# Mutating a minibinder against a rubrerythrin domain

The target is a rubrerythrin diiron-binding domain-containing protein from unclassified Candidatus Cloacimonadota.

Target sequence: MNNLSVNEVVEFALNIERNGKEFYEKALTRKDLSPQAKELLTKLRNEEIKHEAYFKTLGERQDLNEYMDPDGFSQTSSYLNSIVKAHIFNKPGAAVKLATEAKSMEEILKFAMQFEKDTLLYFHSLKEKTNNETAAKAVDAIIKEEIKHLEILGNYLDNL

Starting binder: GLTPKEIIALFNSDDLKAFKKAAKKGASKEEIDKILEKMWDDFDKAIKDDDDLSEEEKEDLEVVLGLFILILTLIAEANQ

In silico complex, binder last:
């Protein structure tokens, strides 16, 4: 059976949002951004800040702690762990390194696109592992928001 | 926009109490699924019907609702 660790699923999602925030924060310090790129990256950074706060607050609810990962629960699904390990910003420091080492504003935006694609893959993979239609609908709400980020980035890149 | 503290207060309800009670007694998957479905419907309706929320705030709350229901579903699956 594919029993998902609640704490690990939440922690993976939280780390994704944190890493996105770090990438956008570092990218915004660059001197080669157009005013329009600054506006876009600011919007996306602010969304990651909100998402990190949401995940942290809900994942740290004390009234839910006694229900999370009961005794004898196995580790996270190897499939989801593989998705997380392949995420562009998974390696410690990768978000800041890629934002710093990017050779152009265009490369920054392509890294942002890859971040959004990898994040969508995580949530779609999580949706595939749920056994509940309400849970699938719930994950769809999250996916819909991440798709909006991808659409905004794609439209900007198409008009460079 | 809403603070994380305000968001968490919105999801503190009789539906959540019903979920906790069912989870603690080891209720069936079918019973848990019905509680989660009702919880989604009640919260979604409350968000959409709130005339004081902007469209952006409603969208943000739908994401938070999605995450909240996902966490509760994972909790229920872990206890089966």
């Amino acid at each position: 059976m594919n029993n998902l660790s609640v704490n690990e699923v939440v922690e993976f999602a939280l780390n994704i949002e944190r890493n996105g925030k770090e990438f956008y924060e570092k990218a915004l310090t660059r001197k080669d951004l157009s005013p329009q790129a600054k506006e876009l990256l600011t919007k996306l950074r602010n969304e990651e800040i909100k998402h990190e706060a949401y995940f942290k607050t809900l994942g740290e609810r004390q009234d839910l702690n006694e229900y999370m990962d009961p005794d004898g629960f196995s580790q996270t699904s190897s499939y989801l762990n593989s998705i997380v390990k392949a995420h562009i910003f998974n390696k410690p420091g990768a978000a800041v390194k890629l934002a710093t080492e990017a050779k152009s504003m265009e490369e920054i935006l392509k890294f942002a696109m890859q971040f959004e694609k990898d994040t969508l893959l995580y949530f779609h993979s999580l949706k595939e592992k749920t056994n509940n239609e309400t849970a699938a609908k719930a994950v769809d709400a999250i996916i819909k928001e991440e798709i909006k980020h991808l659409e905004i980035l794609g439209n900007y890149l198409d008009n460079l | 926009g809403l603070t994380p503290k305000e968001i968490i207060a919105l999801f503190n309800s009789d539906d959540l109490k019903a979920f906790k009670k069912a989870a603690k007694k080891g209720a069936s998957k079918e019973e848990i699924d019905k509680i989660l479905e009702k919880m989604w419907d009640d919260f979604d309706k409350a968000i959409k019907d709130d005339d004081d929320l902007s469209e952006e705030e409603k969208e943000d709350l739908e994401v938070v609702l999605g995450l909240f229901i996902l966490i509760l579903t994972l909790i229920a699956e872990a206890n089966q």

All structures and binding changes described here are computer predictions, not laboratory measurements.

## Variant 1: I8L, L72N, I75V

Binder I8, in helix 1, rests on target T57. In helix 4, L72 meets target L64, and I75 covers target V6, Y67 and M68. The calculation strongly disfavors this variant, so the starting binder remains the working design.

The binder shifts position, bringing L8 against target R61. N72 only grazes L64, and V75 keeps just M68. Thinning the nonpolar cover probably hurts, though no single mutation can be blamed.

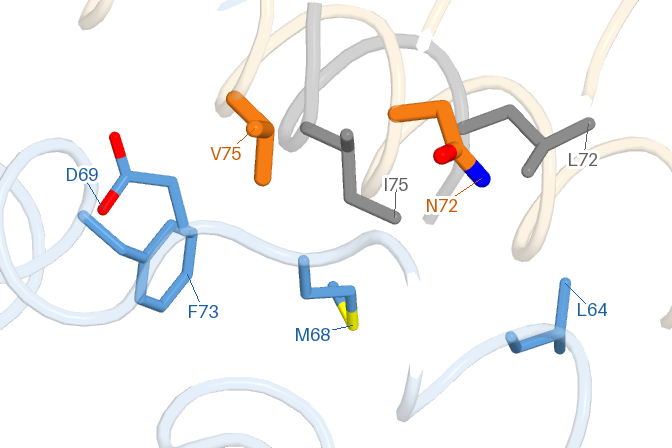
I75V and L72N near target L64, M68 and F73, with the old binder overlaid on the new pose, old side chains gray, new ones orange and target residues blue. In every panel, a dashed line is a polar contact in that particular model; the discussion ignores those that don't recur across predictions.

## Variant 2: E37V, G66L, I71L

Binder E37, in helix 3, brushes target T134. In helix 4, G66 skims target A138 and I142, while I71 lies against target V10 and L58. The variant scores below the working design and is dropped.

V37 stays marginal, L66 reaches A138, and L71 adds target V6. Binder W40 loses A138, so L66 may be displacing an existing contact.

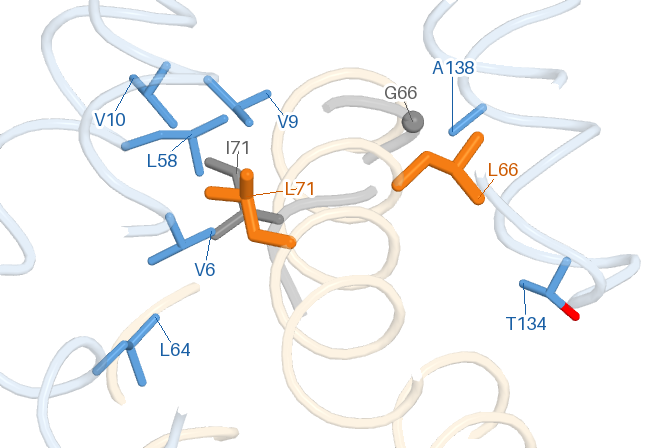
I71L and G66L with target V6, V10, L58 and A138.

## Variant 3: W40I, E59Q, I69H

Binder W40, in helix 3, spans target T134, K137 and A138. In helix 4, E59 forms a salt bridge with target K148, and I69 touches A138. The predicted effect is negative, and the working design stands.

H69 adds T134, but I40 has no lasting hold on the target and neutral Q59 gives up the salt bridge. Either loss could outweigh the gain.

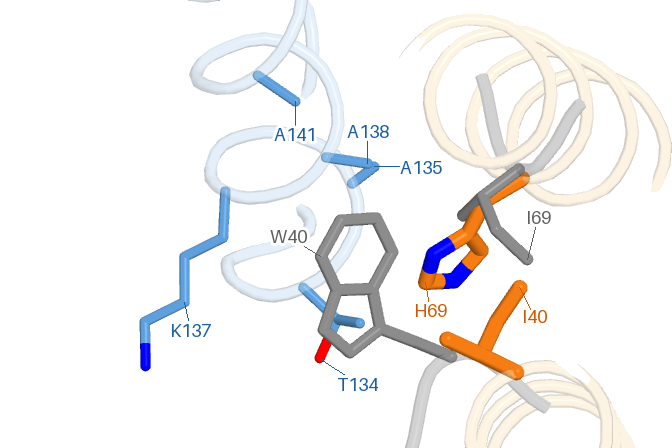
I69H and W40I beside target T134, K137 and A138.

## Variant 4: L16M, L36E, I69H

Binder L16, in helix 2, grazes target R61 and D63, and L36, in helix 3, grazes target T134. I69 sits on target A138. These mutations are expected to hurt and are not kept.

M16 remains peripheral and E36 loses contact. H69 reaches T134 and hydrogen-bonds to the backbone of target A135. That bond may not repay partly burying a polar ring, and replacing L36 could also disturb the binder's own packing.

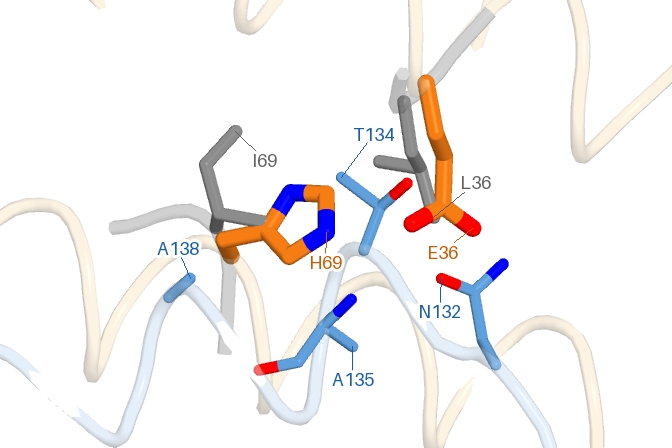
I69H and L36E near target T134, A135 and A138.

## Variant 5: D60Y

Binder D60, in helix 4, pairs with target K50 but lies near the like charges of target E47 and E145. The calculation disfavors tyrosine here, so aspartate stays.

Y60 lies against target K50, H51 and Y54, while binder K20 and A23 lose target Y67. The salt bridge appears to be worth more than the added packing and relief from repulsion.

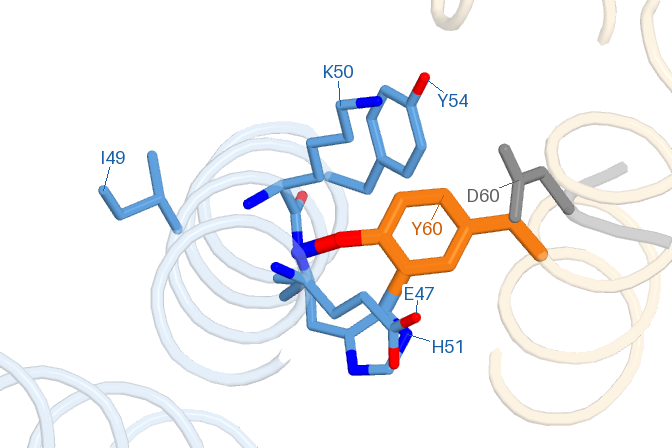
D60Y among target E47, K50, H51 and Y54.

## Variant 6: T73V

Binder T73, in helix 4, nestles against target N132 and A135. Valine is predicted to stabilize the complex, and T73V enters the working design.

V73 touches the same residues. It has nearly threonine's shape, with a methyl replacing the hydroxyl, so it probably fills the site without burying a polar group.

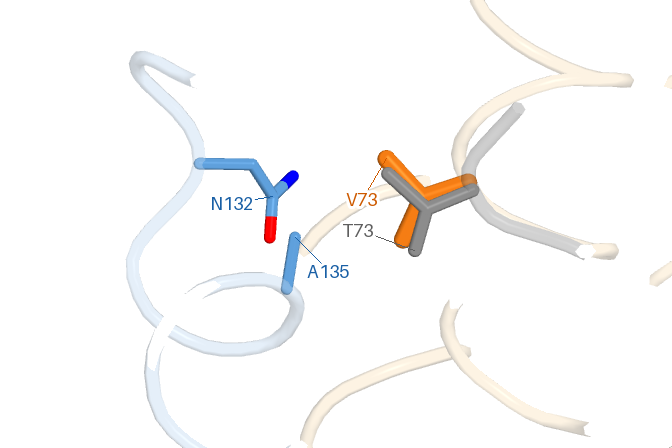
T73V against target N132 and A135.

## Variant 7: D60M, V63F, F68Y

All these positions lie in binder helix 4. D60 now hydrogen-bonds to target H51 as well as pairing with K50. V63 contacts target F55 and E145, and F68 contacts target L58 and L64. The combination scores below the working design and is set aside.

F63 adds H51 and target I142. However, M60 trades its polar bonds for packing, and Y68 loses L64. The lost salt bridge is a plausible cost, as with D60Y, but the three effects cannot be separated.

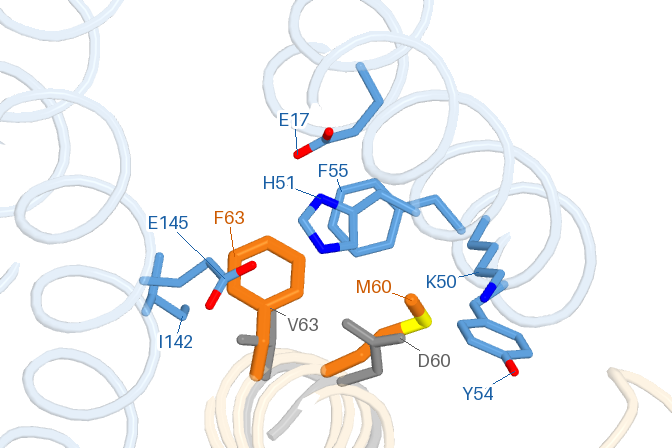
V63F and D60M with target K50, H51, Y54, F55 and I142.

## Variant 8: V63N

Here binder V63, which leans on target F55 and E145, changes alone. Asparagine is predicted to destabilize the complex severely, and valine is retained.

N63 loses F55 and only skims target H51, A141, I142 and E145. An amide is costly to strip of water, and this site seems to need a nonpolar filling.

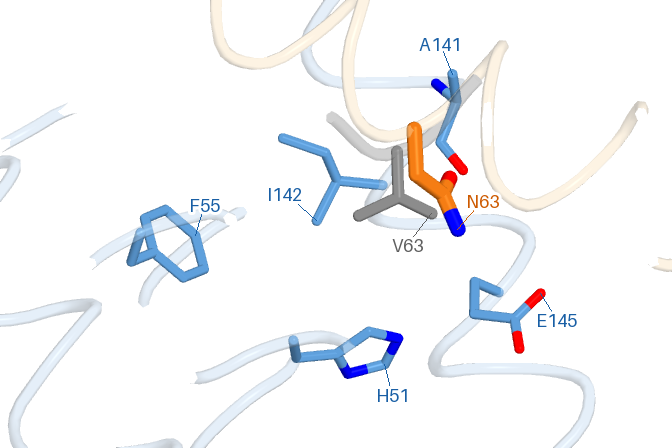
V63N near target H51, F55, I142 and E145.

## Variant 9: I71F

Binder I71, in helix 4, touches target V10 in the working design. Phenylalanine scores far below it and is discarded.

F71 adds target L58 and M68, but contacts rearrange elsewhere, and binder K24 loses its salt bridge to target E66. The rigid ring may be too bulky to let the helix settle.

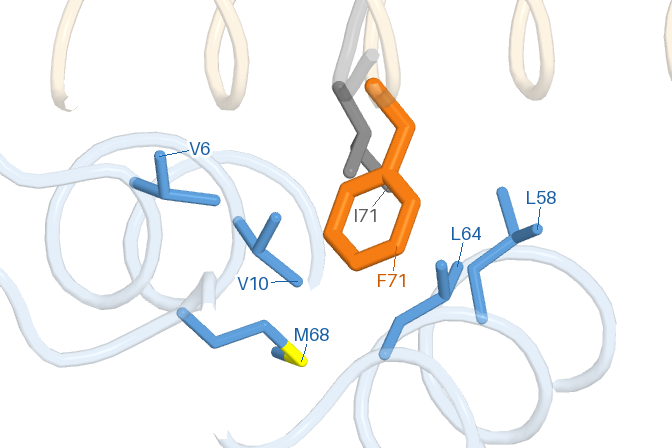
I71F amid target V10, L58 and M68.

## Variant 10: K20R, W40Y, I69S

Binder K20, in helix 2, forms a salt bridge with target D63. W40 covers target T134, K137 and A138, and I69 also meets A138. The predicted effect is negative, leaving the working design unchanged.

R20 keeps the bridge but approaches positively charged target R61. Y40 preserves the tryptophan's partners, while S69 scarcely reaches A138. Repulsion and thinner packing may both contribute.

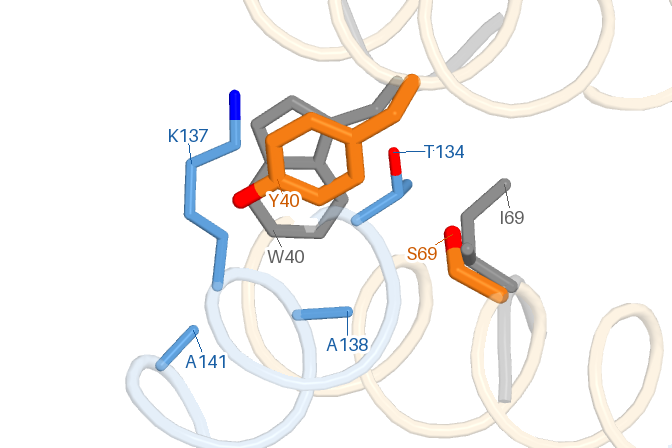
W40Y and I69S beside target T134, K137 and A138.

## Variant 11: L2I, P4S, V64W

The backbone of binder loop residue L2 hydrogen-bonds to target Y54. P4, in helix 1, touches target T57, and V64, in helix 4, lies across Y54 and target L58. The mutations are expected to hurt badly, and none is carried forward.

I2 contacts target A53 and Y54 without the hydrogen bond, S4 disengages, and W64 keeps only Y54. Tryptophan may be too large for valine's niche, although the other losses could matter too.

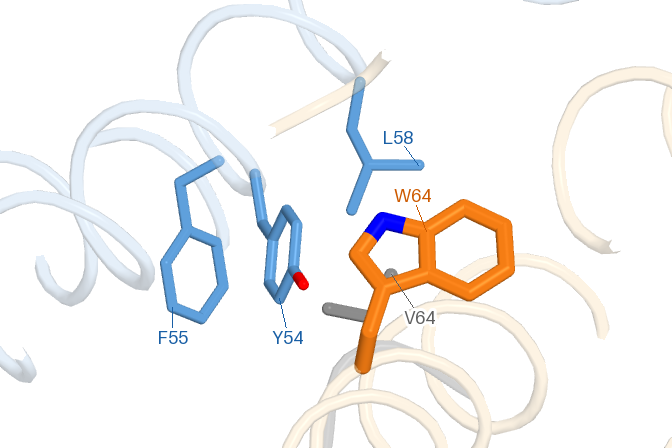
V64W with target Y54, F55 and L58.

## Variant 12: V73L

Binder V73 sits against target N132 and A135. The calculation strongly disfavors leucine, so the working design keeps valine.

L73 has the same partners, so the contacts alone do not explain the drop. Together with T73V, the result suggests a tight site that suits a short, branched, nonpolar side chain.

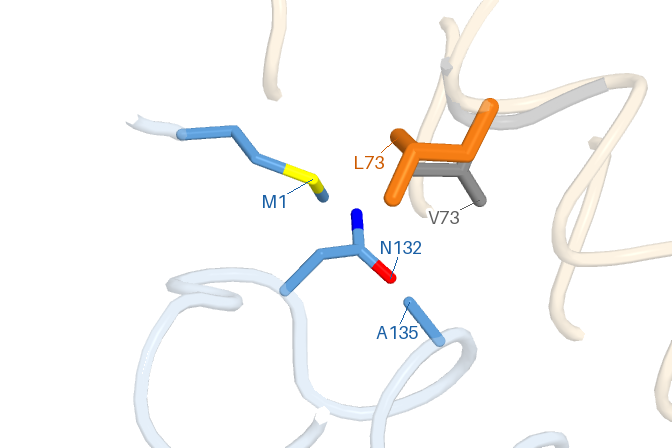
V73L against target N132 and A135.

## Variant 13: A23L, L67I, F68L

Binder A23, in helix 2, just reaches target Y67. In helix 4, L67 contacts target A13, F55 and L58, and F68 contacts target L58 and L64. The variant scores above the working design and replaces it.

L23 now rests firmly on Y67. I67 gives up A13 but adds target Y54 and I142, while L68 keeps L58. Binder I7 also gains target T57 and L58. A closer nonpolar fit is the likely reason, though the credit belongs to the set.

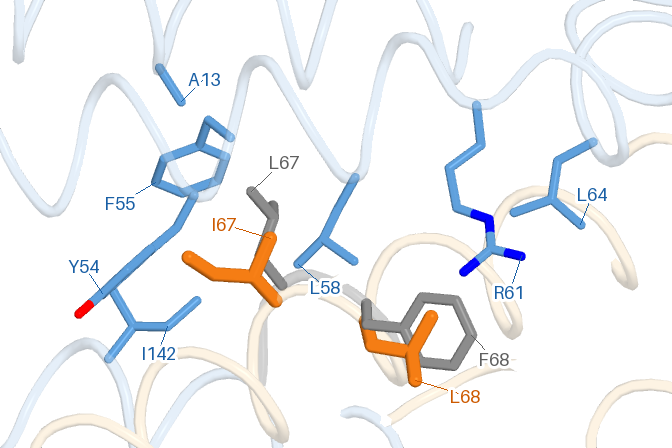
L67I and F68L with target Y54, F55, L58 and I142.

## Variant 14: L70M, E77L, A78K

In binder helix 4, L70 contacts target L126 and V139, the backbone of E77 hydrogen-bonds to target N3, and A78 touches target P70. The predicted effect is roughly neutral, and the mutations are not adopted.

M70 keeps leucine's partners, L77 trades the hydrogen bond for contact with target T130, and K78 makes only glancing contacts. The changes may each be minor, or they may cancel.

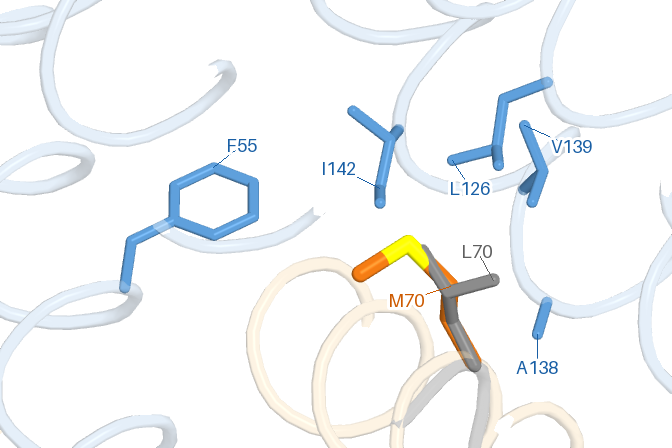
L70M near target L126 and V139.

## Variant 15: D41Y

Binder D41, in helix 3, lightly touches target K137. Tyrosine is predicted to destabilize the complex and is left out.

Y41 finds no stable partner, and binder D33 loses its hydrogen bond to target N132. Aspartate may offer a loose attraction to the lysine that the ring cannot replace.

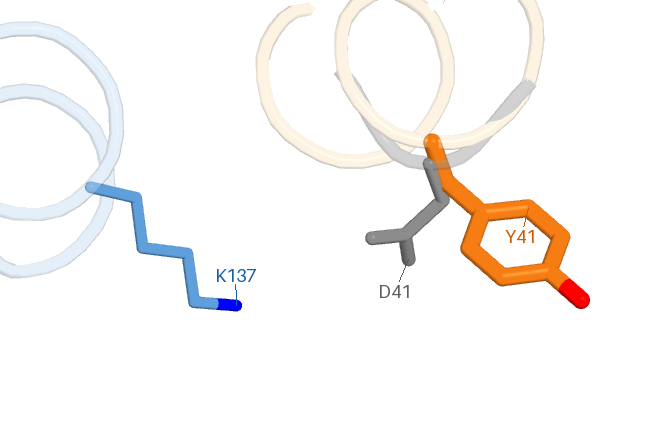
D41Y and target K137.

## Variant 16: D33N, E56P, L74K

Binder D33, in helix 3, hydrogen-bonds to target N132. In helix 4, E56 pairs with target K50, and L74 fits among target L4, V6 and V9. This variant scores far below the working design and is abandoned.

N33 keeps its bond. P56 loses the salt bridge and may distort the helix, while K74 loses L4 and brings a charge into a greasy patch. Either could account for much of the drop.

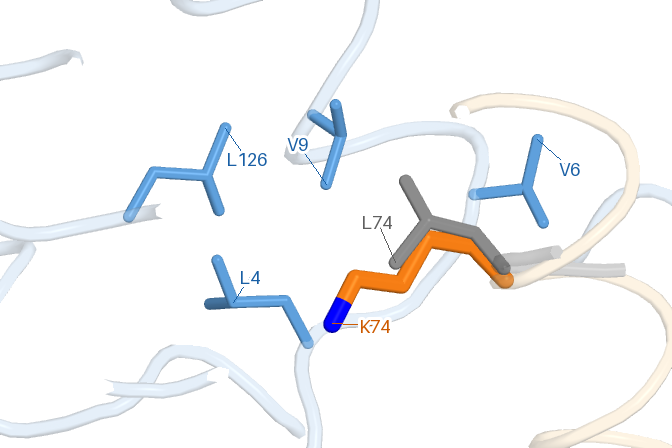
L74K among target L4, V6 and V9.

## Variant 17: V63F

In the working design, binder V63 touches target Y54 and E145. The calculation favors phenylalanine, and the mutation is kept.

F63 retains both and adds target H51, F55 and I142, apparently filling a space that valine left partly empty. Its showing in variant 7 may therefore reflect the accompanying mutations or the earlier background.

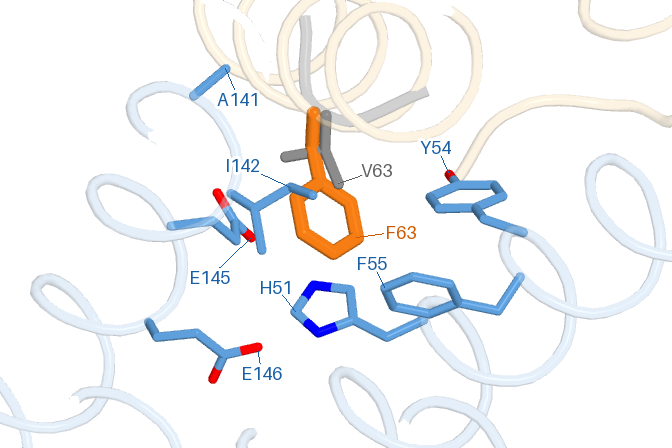
V63F surrounded by target H51, Y54, F55, I142 and E145.

## The resulting design

Variant 17 is the best overall, carrying A23L, V63F, L67I, F68L and T73V. It scores far above the starting binder, and its interface is predicted with confidence.

Final sequence: GLTPKEIIALFNSDDLKAFKKALKKGASKEEIDKILEKMWDDFDKAIKDDDDLSEEEKEDLEFVLGILILILVLIAEANQ

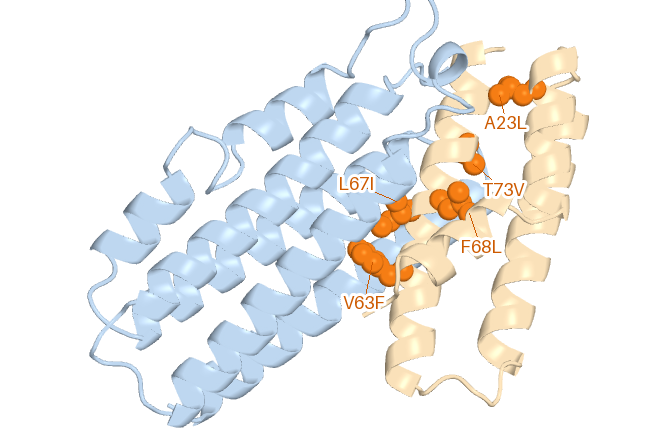
The whole final complex, with the target pale blue, the binder pale orange and side chains that differ from the start as orange spheres.

## What this target wants

The predictions favor a largely nonpolar face on binder helix 4, sized to each site. Binder position 63 suits an aromatic ring against target H51, Y54, F55 and I142, whereas 73 suits compact valine beside target N132 and A135. Aliphatic side chains at binder 64, 67, 68 and 71 cover target L58 and its neighbors. Those at 69, 70, 72, 74 and 75 extend the interface over target A138, V139, L64, V9 and V6.

Around this core, the favored design places binder L23 on target Y67 and W40 on target K137 and A138. It also keeps salt bridges from binder K20, E59 and D60 to target D63, K148 and K50, respectively.

The clearest things to avoid, according to single mutations, are a polar amide at binder 63, extra bulk at 71 or 73, and tyrosine in place of aspartate at 41 or 60. Combined mutations also caution against polar or charged groups at 69, 72 and 74, tryptophan at 64 and proline at 56.